Student: The target is a type VI secretion protein from Erwiniaceae: MKKFLMLFALTLSPAALAITPPVPDSFKQPQIFSNWLLNRCAGKASTDKAFTNDAFKSASAWLEVSHLPVEAFSDGDKLINAYLKMNLTGSVTGNFNMMKCTLLSQSQDAEALYNKYKK

The starting binder is a nanobody: QVQLQESGGGLVQAGGSLRLSCAASGTTVSINPVGWYRQAPGKERELVAGILSSDLRVYADSVKGRFTISRDNAKNTVYLQMNSLKPEDTAVYYCAVARRGGLSLSGRGAYWGQGTQVTVSS

Structure prediction before any mutation:
């Protein structure tokens, strides 16, 4: 008769009190979409690989808590590309890509796209 | 009451120039973004050029280097200088003053003028 020895390992996870930032799913759905647009746009506009990776990962985190269908984000990418094609000029030299992304994320166009796909 | 009056449209040969004017009343173009939009038959309205309150200027890729937006604050008027005109620039051109949300590609929520026709013949 083979002796079966059953070892029960009691694992105690330490209860850690941590200060955490507000979580993405605590935001209202319109703001979640605006934040996705901003981060996605910033990543598309940058030529710095580390910044682009961070921006795309941040956008993906907002996407995970969105209630919108995949088509909203597909149309969102088209809208982002349109805003990034704008040519901004002023007294200060620069591409102003972050201004383009800010204009997009706060725009009536972003609001209309959200409303098109919200239930 | 916001009123926007466009002028300066017309018929011009390809390679020619036109200057559009947008005279505004009931709003101040020095502190509100102003955009020029165009709509060709069967096409969606598109932003051509815009001027922000910060004096930053926006141009569509299709017109950069050919069109120049400017503002005369004393006359409360915005201009669009259109050089090296092409047949594909043929459209009704609208002036719009942005409201909540600032200048946008669609101009949703803006105050609109009635438009001026620009026709570029080959």
């Amino acid at each position: 008769m083979k002796k079966f020895l059953m070892l029960f390992a009691l694992t105690l996870s330490p209860a850690a009190l941590a200060i955490t930032p507000p979580v993405p799913d605590s935001f209202k759905q319109p703001q979640i979409f605006s934040n996705w647009l901003l981060n996605r746009c910033a990543g598309k506009a940058s030529t710095d690989k580390a910044f682009t990776n961070d921006a795309f990962k941040s956008a993906s985190a907002w996407l995970e808590v969105s209630h919108l269908p995949v088509e909203a984000f597909s149309d969102g990418d088209k809208l982002i590309n349109a805003y990034l094609k704008m040519n901004l000029t002023g007294s200060v030299t620069g591409n102003f890509n972050m201004m383009k992304c800010t204009l997009l994320s706060q725009s009536q166009d972003a609001e209309a796209l959200y409303n098109k796909y919200k239930k | 009451q916001v009123q926007l009056q466009e002028s300066g449209g017309g018929l011009v040969q390809a390679g020619g120039s036109l200057r559009l004017s947008c005279a505004a009343s009931g709003t101040t173009v020095s502190i509100n973004p102003v955009g020029w939009y165009r709509q060709a038959p069967g096409k969606e309205r598109e932003l051509v050029a815009g001027i922000l309150s910060s004096d930053l200027r926006v141009y569509a890729d299709s017109v950069k280097g050919r069109f120049t937006i400017s503002r005369d604050n004393a006359k409360n008027t915005v201009y669009l200088q259109m050089n090296s005109l092409k047949p594909e620039d043929t459209a009704v051109y609208y002036c719009a003053v942005a409201r909540r949300g600032g200048l946008s590609l669609s101009g949703r929520g803006a105050y609109w003028g009635q438009g001026t026709q620009v026709t570029v013949s080959s």

Where do they meet?

Tutor: Numbering runs sequentially along each chain, not by an antibody scheme. The binder's CDR2 loop pairs its backbone with a target strand at Asn87 and Thr89, and lays side chains against target Met86, Leu88, Phe96 and Met99. CDR3 reaches the target's helices around Tyr83 and Asp109. All structures and effects of replacements here are computed predictions, not measurements.

Student: The first step is L103I. Binder Leu103, in CDR3, only grazes the target's own Leu103. Would you expect this to destabilise the complex?

Tutor: No, stability likely stays about the same, so the starting design remains the current lead. Isoleucine also hardly reaches the target, which may explain why, although binder Arg100 loses its backbone hydrogen bond to target Gln108.

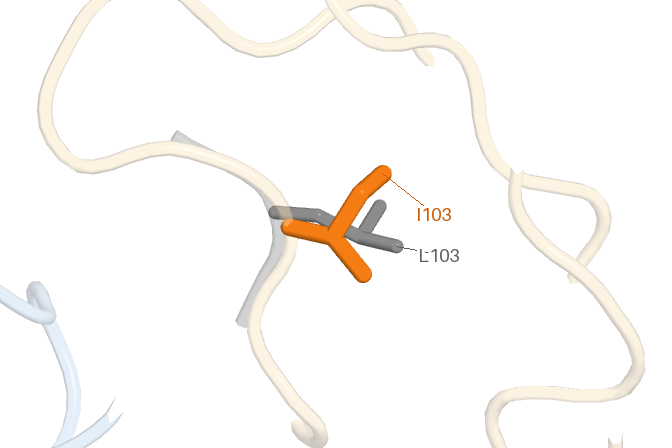
L103I, with the old side chain gray and the new one orange; target residues, otherwise blue, are too distant to appear. Dashes in these pictures mark polar contacts in a single prediction; some don't hold up in repeat predictions, and the text doesn't count them.

Student: In CDR2, Asp55 skims target Thr89 and Gly90, while Tyr59 makes backbone hydrogen bonds with target Asn87. Would D55E with Y59Q hurt binding?

Tutor: No, it should help, and this becomes the current lead. Glu55 hydrogen-bonds to target Ser91, plausibly through its longer reach, and Gln59 keeps the backbone pairing. Binder Ser104 gains a hydrogen bond to target Asp109, while binder Lys64 leaves Asn87. Neither replacement can be credited alone.

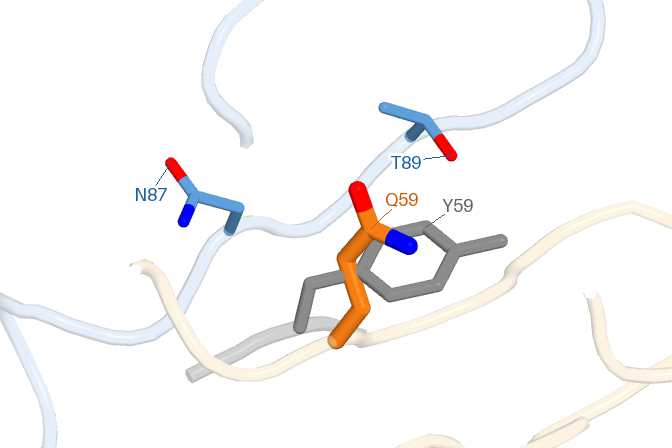
Y59Q beside target Asn87 and Thr89.

Student: Ser106, in CDR3, hydrogen-bonds to target Asp109 through backbone and side chain. Is S106F predicted to improve on the current lead?

Tutor: No, it is a setback. Phenylalanine rests against Asp109 without those bonds, and a bulky nonpolar ring is probably a poor partner for a carboxylate.

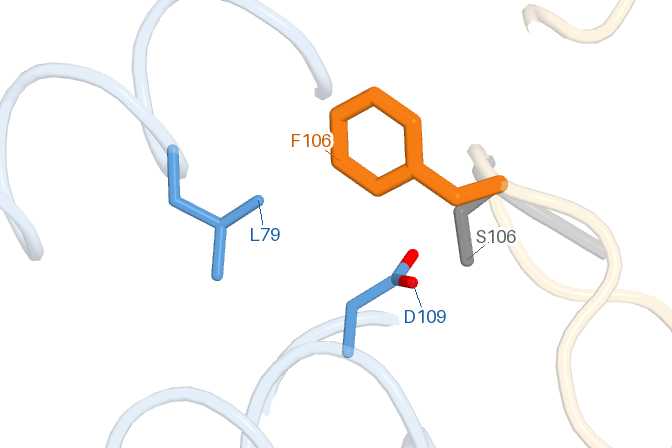
S106F with target Leu79 and Asp109.

Student: Binder Ser104 and Ser106 both hydrogen-bond to target Asp109. Does S104T with S106D bind more tightly or more loosely?

Tutor: Neither; predicted binding is about equal, so both serines stay. Thr104 contacts target Gln108 and Asp109, while Asp106 brings a like charge near Asp109. Binder Leu105 shifts from target Ala82 and Tyr83 toward Asp109. New packing may offset the repulsion.

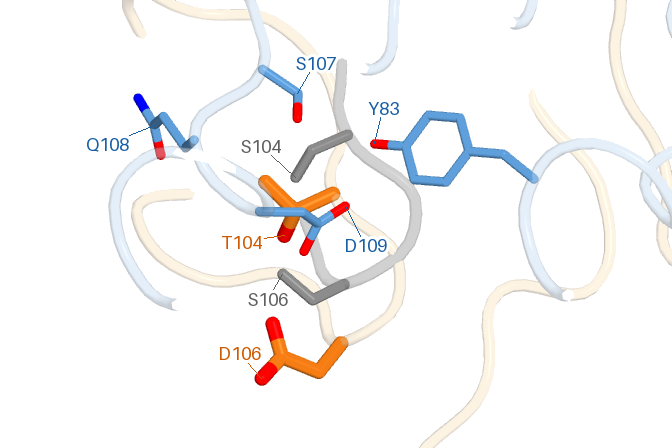
S104T and S106D among target Tyr83, Ser107, Gln108 and Asp109.

Student: Val58, in CDR2, lies against target Met86 and Leu88. Leu105, in CDR3, nestles against target Ala82, Tyr83 and Met86. Would you expect V58I with L105Y to destabilise the complex?

Tutor: Yes, it is likely destabilised, and the pair is dropped. Both new residues keep the old partners, so the contacts don't explain the loss or show which replacement causes it.

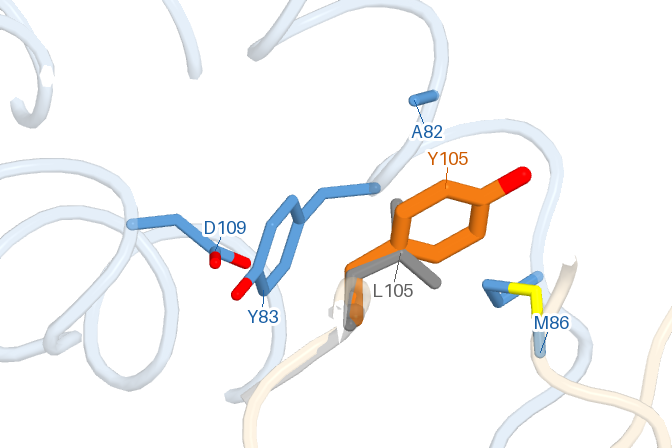
L105Y with target Ala82, Tyr83, Met86 and Asp109.

Student: Binder Arg57 pairs its backbone with target Thr89, and binder Arg108 leans on target Gln108 and Ala112. Would R57K with R108L hurt how the binder sticks?

Tutor: No, there is likely no real effect, and the current lead stands. Lys57 preserves the charge and backbone pairing, while Leu108 keeps only the Gln108 contact. Neither position seems to require arginine specifically.

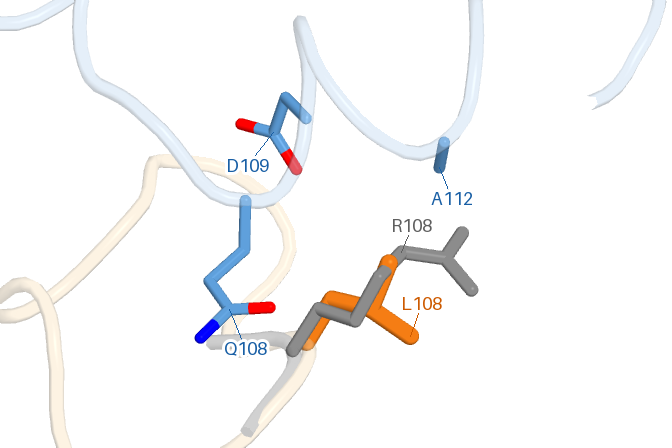
R108L near target Gln108, Asp109 and Ala112.

Student: Leu56, in CDR2, touches target Leu88, Phe96 and Met99, while Gly109, in CDR3, just brushes target Gln108. Is L56R with G109A a predicted improvement?

Tutor: No, it is a step backward. Arg56 loses Met99, binder Leu105 loses its backbone bond to target Tyr83, and binder Arg108 comes off Gln108. Ala109 remains peripheral. A charge probably suits the hydrophobic patch poorly, though the alanine could also alter its loop.

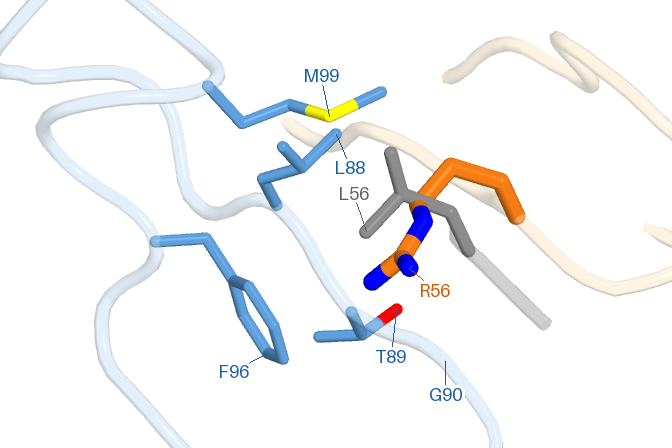
L56R with target Leu88, Thr89, Gly90, Phe96 and Met99.

Student: S106G with R108P replaces the serine bonded to target Asp109 and the arginine against target Gln108 and Ala112. Is binding tighter or looser?

Tutor: It is predicted to be far looser, so both are discarded. No reliable bound arrangement emerges, leaving no contacts to interpret. Flexible glycine and rigid proline might together disrupt the shape of CDR3.

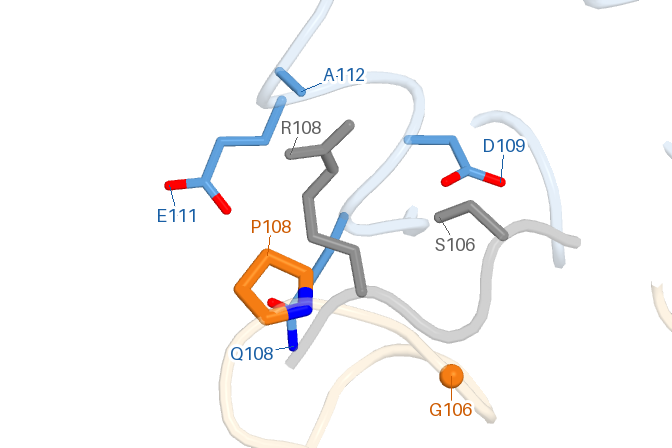
R108P and S106G laid onto the earlier design's pose, beside target Gln108, Asp109, Glu111 and Ala112.

Student: Would you expect V58I alone, where valine meets target Met86 and Leu88, to destabilise the complex?

Tutor: No, it is likely stabilised, and Ile58 joins the current lead. It keeps both partners, perhaps filling the space better with its extra carbon, and binder Ala60 now reaches Met86. This points to L105Y as the liability in the earlier pair.

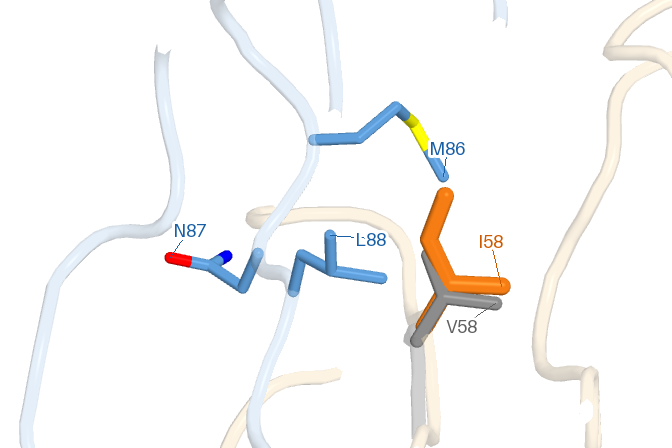
V58I against target Met86, Asn87 and Leu88.

Student: Binder Leu56 now contacts target Leu88 and Met99. Would L56W hurt binding?

Tutor: No, it likely makes little difference, so leucine stays. Tryptophan also covers target Thr89, Gly90 and Phe96, and binder Arg57 adds a backbone bond to Thr89. However, CDR3 loses a bond to target Tyr83 and packing against target Gln108, which may cancel the gain.

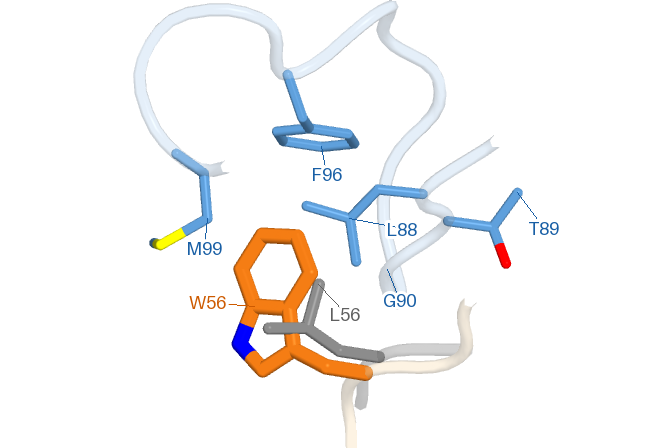
L56W with target Leu88, Thr89, Gly90, Phe96 and Met99.

Student: Binder Arg57 and Gln59 pair with the target backbone at Thr89 and Asn87. Is R57T with Q59Y predicted to beat the current lead?

Tutor: No, it is a large step backward, and the binder cannot be placed with confidence. Tyr59 pairs with the strand in the starting design, so suspicion falls on the short, branched Thr57 or on the combination.

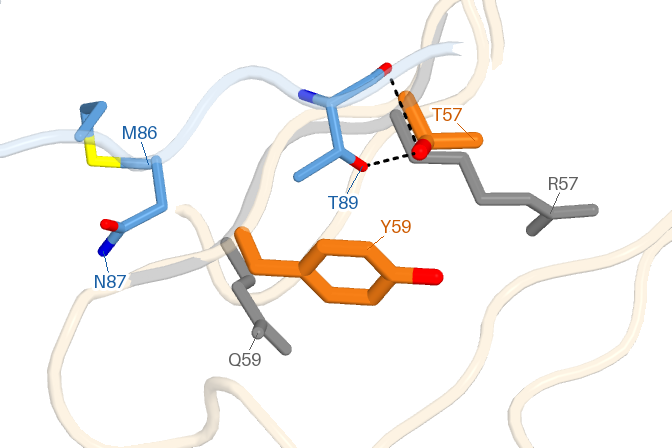
R57T and Q59Y with target Met86, Asn87 and Thr89.

Student: Binder Leu56 sits on target Leu88 and Met99, and binder Arg108 on target Gln108 and Ala112. Does L56W with R108V bind more tightly or more loosely?

Tutor: More tightly, by prediction, and both enter the current lead. Trp56 again spreads across its patch, with the extra backbone bond from Arg57, while Val108 holds contact with Gln108. Since L56W alone is neutral, valine seems to tip the balance, perhaps by packing compactly where arginine slips away. Whether it helps without tryptophan is unknown.

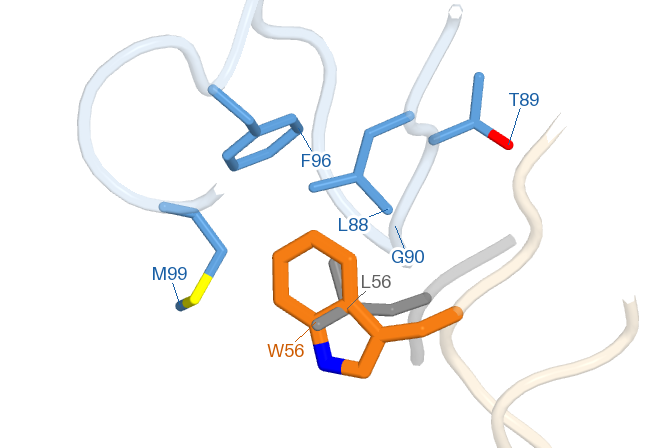
L56W amid target Leu88, Thr89, Gly90, Phe96 and Met99.

Student: Binder Gln59 pairs with target Asn87, and binder Val108 rests on target Gln108. Would you expect Q59D with V108N to destabilise the complex?

Tutor: Yes, it is likely destabilised, so neither is kept. Asp59 adds a hydrogen bond to Asn87, but Asn108 scarcely reaches Gln108. Binder Arg57 and Ser106 lose some backbone bonding, and binder Ala60 leaves target Met86. These losses apparently outweigh the new bond.

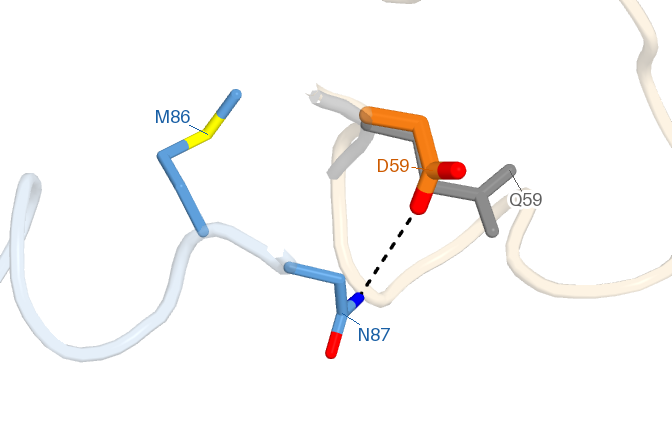
Q59D beside target Met86 and Asn87.

Student: Binder Leu105 fits against target Ala82, Tyr83 and Met86, with Val108 still on target Gln108. Would L105F with V108T hurt binding?

Tutor: Yes, it is predicted to hurt badly, and the current lead stands. Phe105 keeps Ala82 but loses Tyr83 and Met86, Thr108 only grazes Gln108, and binder Ala60 loses Met86. Together with the L105Y result, this suggests aromatic rings fit poorly here, though threonine may share the blame.

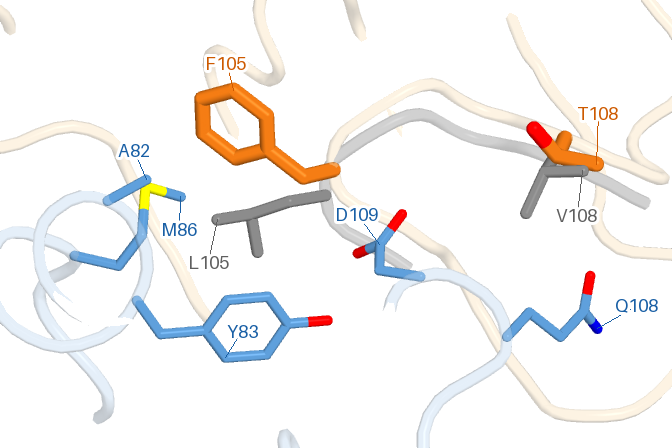
L105F and V108T with target Ala82, Tyr83, Met86, Gln108 and Asp109.

Student: In CDR3, Arg100 makes a backbone hydrogen bond to target Gln108, and Ser104 touches and hydrogen-bonds to target Asp109. Is R100A with S104Y a predicted improvement?

Tutor: No, it is a major setback. Ala100 hardly meets Gln108, and Tyr104 lies against target Ser107 and Gln108 instead of Asp109. Losing these polar anchors is a plausible cause, though their effects can't be separated.

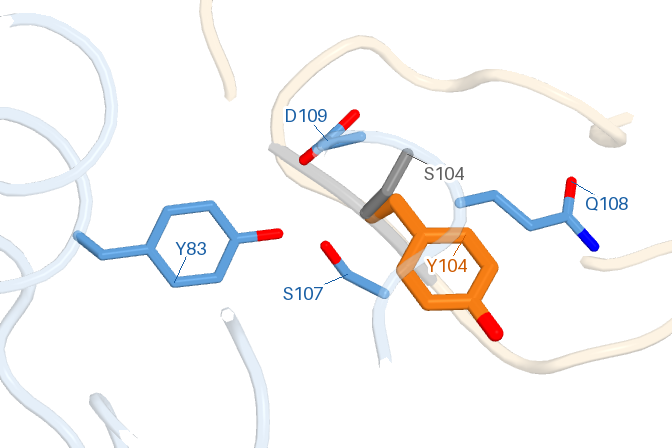
S104Y with target Tyr83, Ser107, Gln108 and Asp109.

Student: Which design is best overall?

Tutor: The one carrying D55E, L56W, V58I, Q59Y's reverse (Y59Q) and R108V. It is predicted to bind far better than the start, with moderate confidence in its interface. Its sequence is: QVQLQESGGGLVQAGGSLRLSCAASGTTVSINPVGWYRQAPGKERELVAGILSSEWRIQADSVKGRFTISRDNAKNTVYLQMNSLKPEDTAVYYCAVARRGGLSLSGVGAYWGQGTQVTVSS

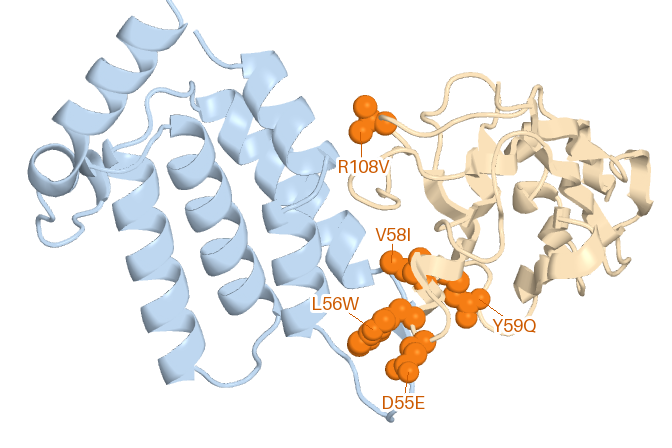
The final complex, with the target pale blue, the binder pale orange and side chains that differ from the start as orange spheres.

Student: What does this target want from a binder?

Tutor: In CDR2, the predictions favor backbone pairing from binder positions 57 and 59 to target Thr89 and Asn87, with arginine or lysine at 57, and Gln59 alongside Glu55. Hydrophobic side chains cover the adjacent surface: isoleucine at 58 on target Met86 and Leu88, and leucine or tryptophan at 56 near target Met99. Tryptophan does best combined with binder Val108.

In CDR3, they favor leucine at 105 against target Ala82, Tyr83 and Met86, small polar residues at 104 and 106 beside target Asp109, and keeping Arg100. They argue against aromatic rings at binder positions 104 to 106, arginine at 56, threonine at 57, glycine at 106 with proline at 108, and small polar residues at 108. Except for S106F, those warnings come from paired replacements, so individual blame is less certain.